# Designing a minibinder for a fungal ATP phosphoribosyltransferase

A histidine sits on a helix of ATP phosphoribosyltransferase from Agaricomycetes, with small hydrophobic side chains and a pair of arginines for neighbours. Together with another helix and the loop that follows it, this patch forms the site for a 63-residue minibinder.

The target sequence: MTPTRKLKLVFFIPRASTQAVLRHLFARFPNHVGRIGAYGGCAFVSPGVGQFLPLEGANPAIGEVGRPEHVEEDRVEVLVLGAREREDPGGQGQGQGPLAAHGHSAADAGDGTGTGVEMAVVLEELKKVHPYEEVAYDVYRLEDF

The starting binder: QELSEPEYNALLIEAITEFEQYPGDDAIYEAFRELAKRPGISEKLRKRAEEILDKYEEERRKR

Structure prediction before any mutation:
Amino acid sequence: MTPTRKLKLVFFIPRASTQAVLRHLFARFPNHVGRIGAYGGCAFVSPGVGQFLPLEGANPAIGEVGRPEHVEEDRVEVLVLGAREREDPGGQGQGQGPLAAHGHSAADAGDGTGTGVEMAVVLEELKKVHPYEEVAYDVYRLEDF
Amino acid sequence: QELSEPEYNALLIEAITEFEQYPGDDAIYEAFRELAKRPGISEKLRKRAEEILDKYEEERRKR
């Protein structure tokens, strides 16, 4: 019986910002992001090259509109212990504004009555501190064997 | 030595993290405020830092 669901968050980030952003996420979600058993701060980081073409209307942090760019980036993989899938309450969102699961993991007793973190809240924090206006990320649901 | 623009972005991100952990610490607040003023950091990060600071400063005035 698992009180949480395993999700893999993958995001792409300019290399200089990788560790600062990871530390932010670990500070905000010490029990649910990068937590593997008794180990915290867990992530896998792969160096690479991101590429993009800023289009009209973009406010690029690097480069200029209409010119393709290549940037040294990291691909970051991190485990997220997510909240169990919500029941379908009719589908129309009442989730106006994320609840501030702000900072106080006191909600997480970890004893089967707690829930994991909402992925939307993790993504909000990632977007808050990520240097790019638009953040490239993917979320994968994992099987838990 | 002067830090590169991406290095200043990383420092600002760290300052946001530290400030949110210790919002009553005046030295942390002042360091965060000074980093947010630097030219050459991401405009997106600057605007976010300014939002955080404005909210804190308004709450401080109410007390």

All structures and outcomes here come from comparing computer predictions, and none has been measured. Each trial applies its edits to the running best, which at first is the starting binder. Edits are always to the binder, and target residues are identified as such.

## 1. What does N9M/K44R/R48W do?

The modelled interface deteriorates sharply. In the starting binder, N9 on helix 1 grazes target S17 and P131. On helix 3, K44 hydrogen-bonds to the backbone of target K127, K128 and H130, while R48 lies against target K128. The variant cannot be placed reliably, so no new contacts explain the loss.

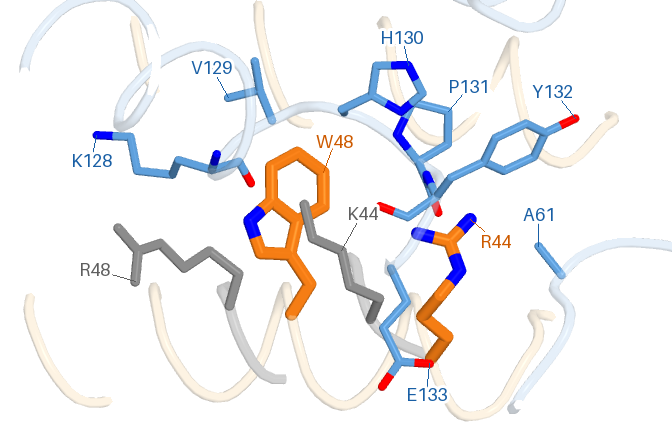
K44R and R48W laid onto the earlier pose near target K128 to E133, with old side chains in gray, new ones in orange and target residues in blue. In every panel, a dashed line is a polar contact in that particular model; the text follows the consensus of the predictions, so the two can differ.

## 2. How does N9Y/A10L fare?

It scores far below the running best. Both helix 1 positions begin with only glancing contacts, N9 with target S17 and P131, and A10 with target A16 and A20. There may be too little room for larger side chains, but without a dependable pose that remains a guess.

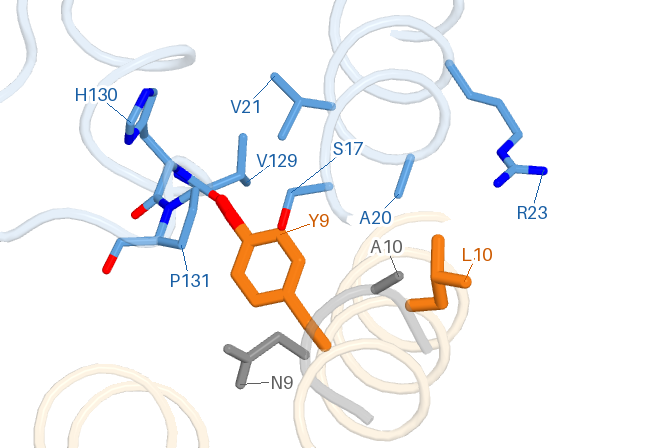
N9Y and A10L near target S17, A20, V21 and P131.

## 3. What happens with E14M/T17R/S42L?

Predicted binding is greatly reduced. On helix 1, the edits replace E14, which forms a salt bridge with target R23, and T17, which hydrogen-bonds to target H24. They also remove the loop residue S42, bonded to the backbone of target P131. No convincing bound arrangement emerges, and any of these edits could be responsible.

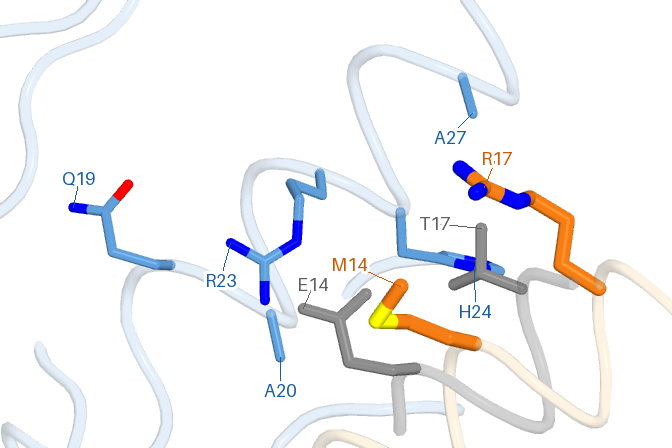
T17R and E14M near target A20, R23, H24 and A27.

## 4. Where does I13V/R48Y lead?

The modelled interface improves, and this becomes the running best. On helix 1, the smaller V13 keeps isoleucine's contacts with target A20, V21 and V129 and adds target H24. On helix 3, R48 holds a positive charge close to target K128, whereas neutral Y48 rests against target K128 and V129 and hydrogen-bonds to target R28 and E125.

Elsewhere, binder K44 gains a bond to the backbone of target Y132, and binder S42 loses its bond to target P131. Binder E20 gives up both a salt bridge with target K128 and a close approach to negative target E125. Tyrosine's ring and hydroxyl plausibly suit this partly greasy, partly charged spot, though the two edits cannot be credited separately.

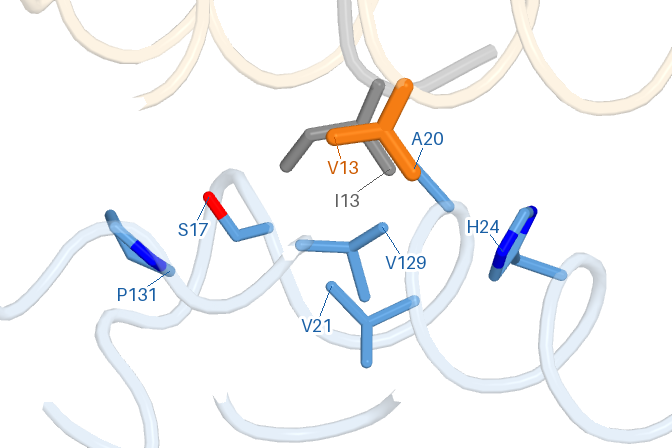
I13V among target A20, V21, H24 and V129.

## 5. What comes of E20Q/Y48R?

The variant is predicted to bind worse. On helix 1, neutral Q20 gives up glutamate's salt bridge with target R28 and only brushes that residue and target H24. Arginine at binder position 48 retains just the contact with target K128. Both edits loosen the hold on target R28, which may explain the decline.

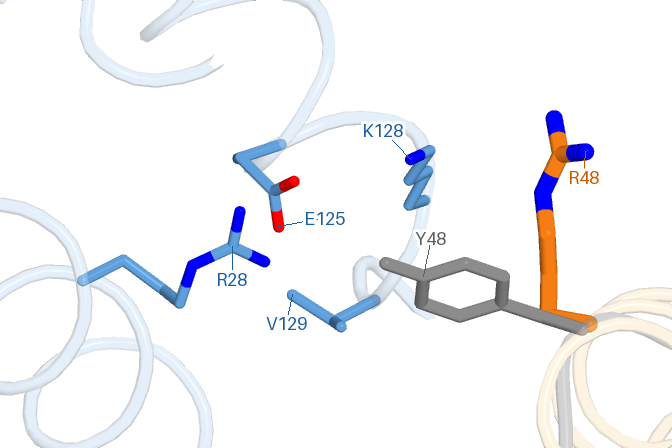
Y48R beside target R28, E125, K128 and V129.

## 6. How does V13I/E14D/Y48R compare?

Predicted binding is essentially unchanged, and the running best stays. I13 loses touch with target H24, and R48 lacks tyrosine's hydrogen bonds. D14, like glutamate, rests on target A20 and pairs with target R23, while binder E20 regains its salt bridge with target K128. Gains and losses may be cancelling out.

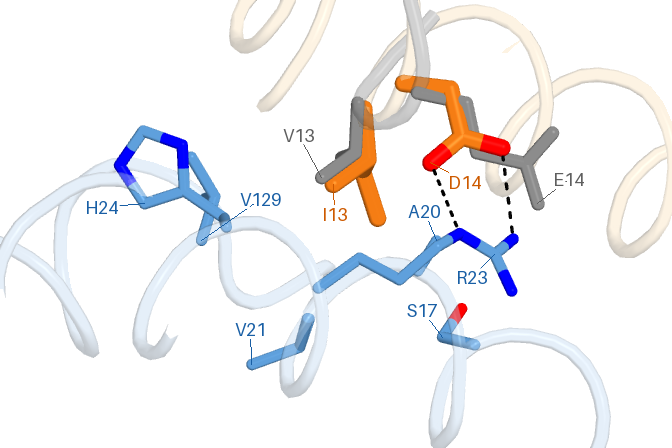
V13I and E14D near target A20, V21, R23, H24 and V129.

## 7. What is the effect of E14W/E20Q/Y48R?

These edits are expected to hurt badly. W14 lies against target A20 and R23 and makes a backbone hydrogen bond with the latter, but the salt bridge passes to binder E18. Q20 loses its ionic link to target R28, and R48 sits near positive target R28 and K128. The drop exceeds that of trial 5, which differs only by E14W, suggesting that bulk is a poor substitute for the acid.

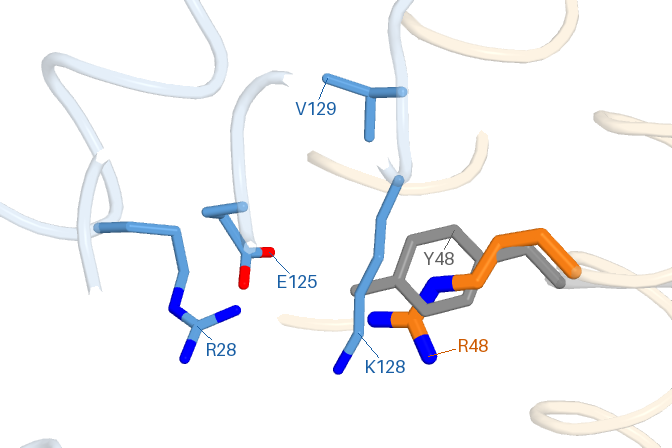
Y48R with target R28, E125, K128 and V129 around it.

## 8. How does E14N/E20D/P23I turn out?

It scores far below the running best. Uncharged N14 loses the salt bridge with target R23 and merely skims the surface. The shorter D20 still pairs with target R28, but binder Y48 no longer bonds to that arginine. Binder position 23, in a loop, makes no lasting contact before or after, although removing a proline could affect the fold.

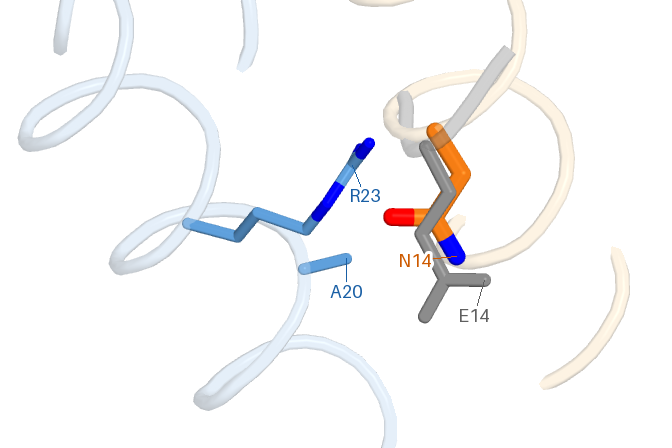
E14N next to target A20 and R23.

## 9. What does E14A/Y48H/E51K bring?

Predicted binding is reduced. A14 cannot pair with target R23, and H48 keeps only the contact with target K128. On helix 3, swapping E51 for lysine removes a salt bridge with that same target lysine. Losing acids opposite such a basic surface probably contributes.

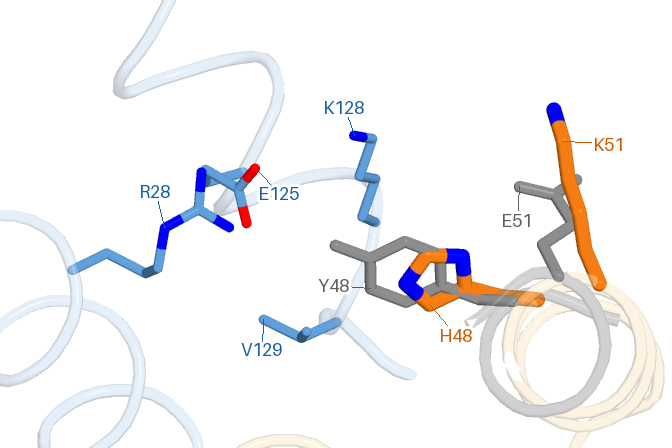
Y48H and E51K near target R28, E125, K128 and V129.

## 10. What follows from K44N/Y48D?

The modelled interface deteriorates. K44 bonds to the backbone of target K127, H130 and Y132; of these, the shorter N44 reaches only H130, while also touching target E133. D48 stays against target K128 but loses tyrosine's other contacts. Binder S42 recovers its bond to target P131, apparently without making up the difference.

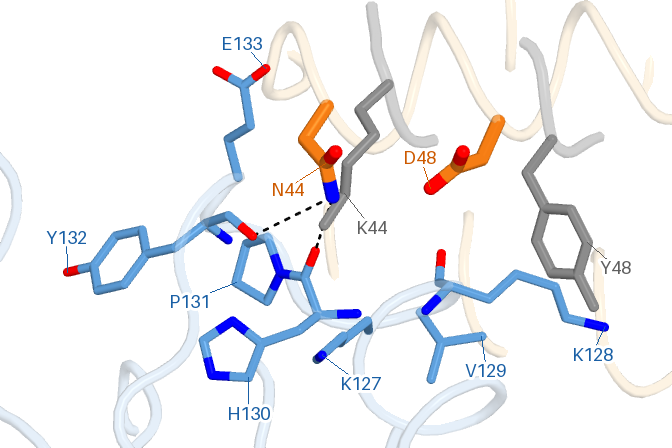
K44N and Y48D along target K127 to E133.

## 11. How does P6D/E14D/Y56A fare?

It is predicted to bind better and becomes the running best. On helix 1, D6 grazes target A16 and S17 as proline does, and also target P14. D14 preserves the contact with target A20 and the salt bridge with target R23. Binder position 56, on helix 3, has no consistent contact in either form. The contacts do not explain the gain, and all three edits carry forward together.

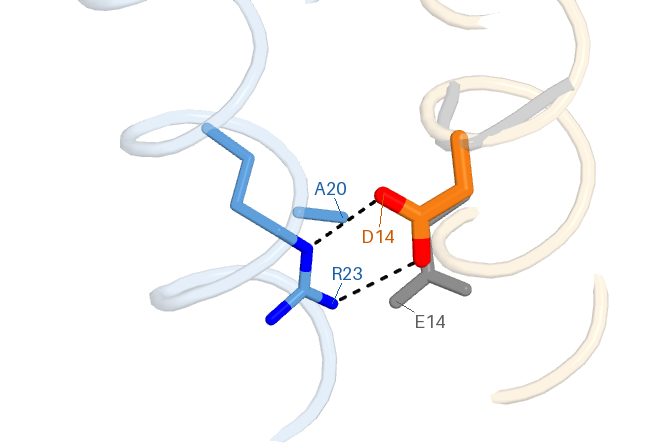
E14D beside target A20 and R23.

## 12. What happens with D14E/Y48R?

The pair scores below the new running best. E14 makes the same contacts as aspartate, while R48 only brushes target K128 and lacks tyrosine's bonds to target R28 and E125. Position 48 shows the larger visible change, but the length of the acid may matter too.

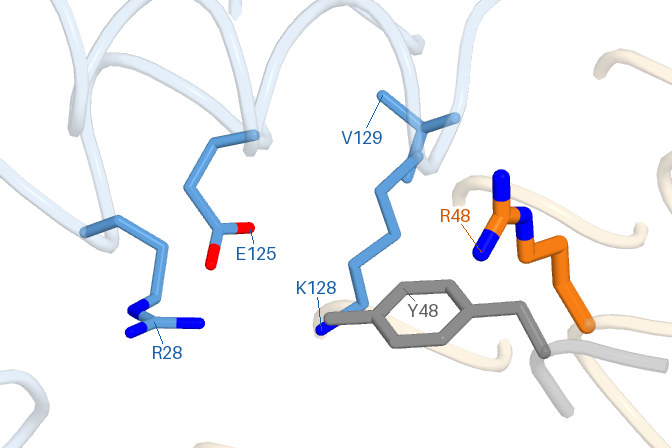
Y48R near target R28, E125, K128 and V129.

## 13. What does E20Q/Y48R do on this background?

As in trial 5, it is expected to hurt. Q20 forfeits the salt bridge with target R28, and R48 trades tyrosine's hydrogen bonds for a positive charge beside target K128. The repeat suggests that this basic patch disfavors the combination of a lost acid and an added base.

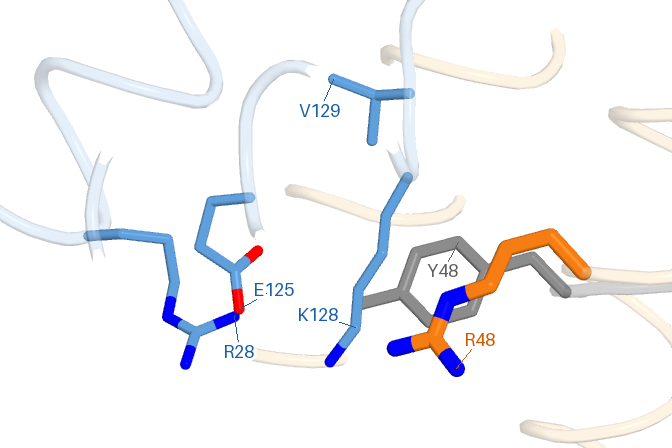
Y48R facing target R28, E125, K128 and V129.

## 14. Where does E20Q/E43K/Y48R lead?

Predicted binding is reduced. This time Q20 hydrogen-bonds to target R28, though without glutamate's charge attraction, and R48 again lies close to positive target K128. Binder position 43, on helix 3, has no stable target partner with either charge, so its role is unclear.

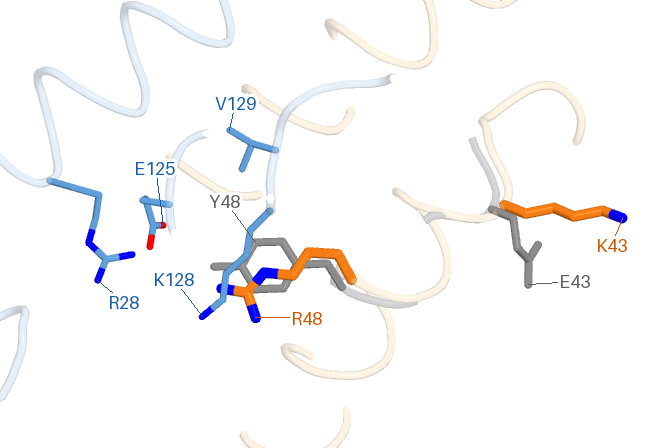
Y48R and E43K with target R28, E125, K128 and V129.

## 15. What comes of N9Q/E20K/K44R?

The variant is predicted to bind much worse. Q9 sits more snugly on target P131 than asparagine does, but K20 puts a like charge against target R28 where there was a salt bridge. R44 keeps only the backbone bond to target K127. Charge reversal is a likely cost, and arginine's broad tip may fit the target loop less well than lysine's compact one.

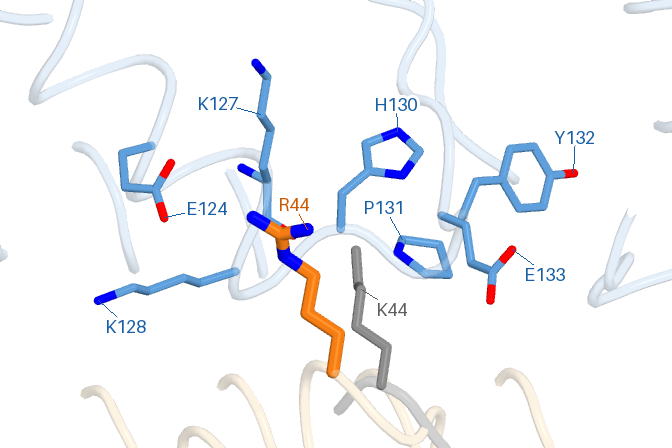
K44R near target K127, H130, Y132 and E133.

## 16. How does Q21I/S42A/Y48Q turn out?

It scores about level with the running best, which is kept. Binder position 21 on helix 1 still grazes target A27, as loop position 42 does target P131. Q48 leans on target K128 without tyrosine's hydrogen bonds, while binder E20 gains a salt bridge with that lysine. Those hydrogen bonds therefore seem dispensable in some combinations.

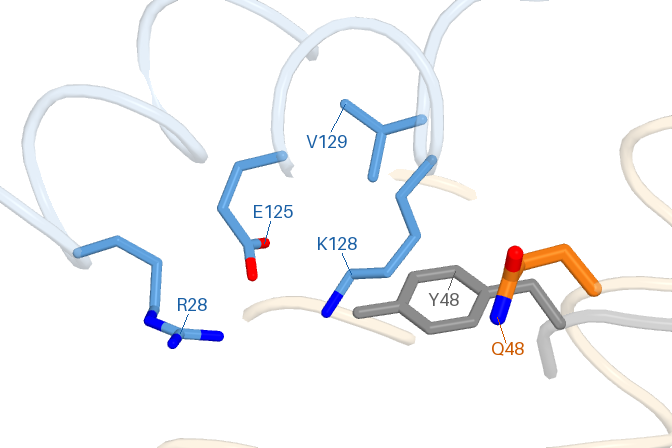
Y48Q beside target R28, E125, K128 and V129.

## 17. What is the effect of A10D/E20D/K44L?

The modelled interface deteriorates severely. A10D introduces a charge where alanine skims target A16, S17 and A20, and E20D shortens the partner of target R28. Leucine's side chain cannot donate the hydrogen bonds that K44 offers the target backbone. The variant has no trustworthy pose, so the cause stays unresolved.

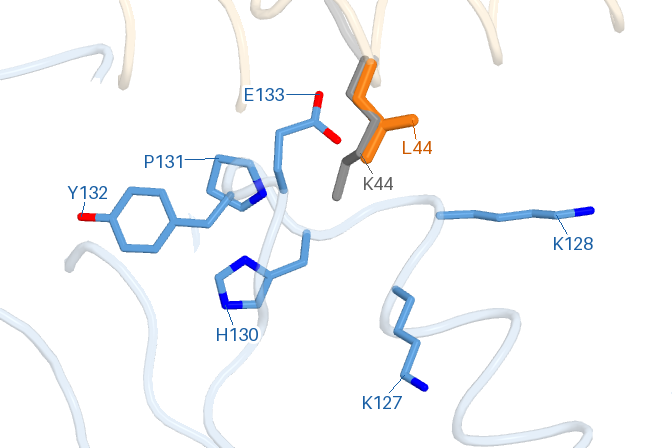
K44L laid onto the earlier pose near target K127, H130, Y132 and E133.

## The best design and what the target wants

The overall best comes from trial 11. It carries P6D/I13V/E14D/R48Y/Y56A, has a confidently modelled interface and is predicted to bind better than the start.

Its sequence: QELSEDEYNALLVDAITEFEQYPGDDAIYEAFRELAKRPGISEKLRKYAEEILDKAEEERRKR

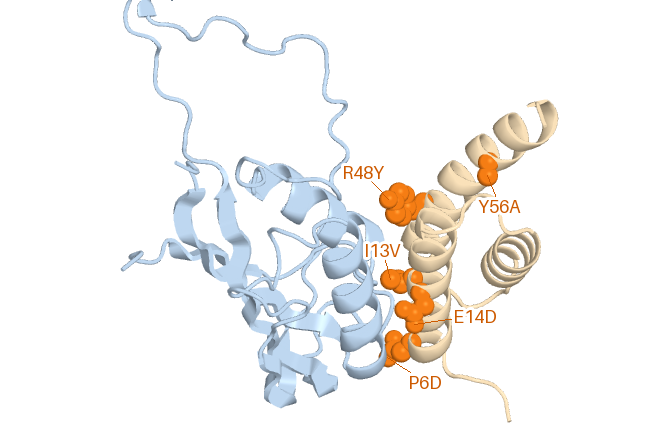
The final complex, with the target in pale blue, the binder in pale orange and the side chains that differ from the start as orange spheres.

The predictions favor a compact hydrophobic centre surrounded by polar contacts. Binder V13 covers target A20, V21, H24 and V129, binder L45 also rests on target V129, and binder T17 hydrogen-bonds to target H24.

Around that centre, they favor acids opposite the target's arginines: aspartate or glutamate at binder position 14 for target R23, and glutamate at position 20 for target R28. Lysine at position 44 reaches the backbone of target K127, H130 and Y132, and every variant replacing it scores lower, though always alongside other edits. At position 48, tyrosine links target R28 and E125 while lying on target K128 and V129. It is not essential, since one glutamine variant and one arginine variant hold level.

The predictions disfavor combinations that remove the acid at position 14 or 20, shorten E20, or enlarge positions 9 and 10, as well as most that return arginine to position 48. Because the edits come in groups, these patterns are firmer than any verdict on a single side chain.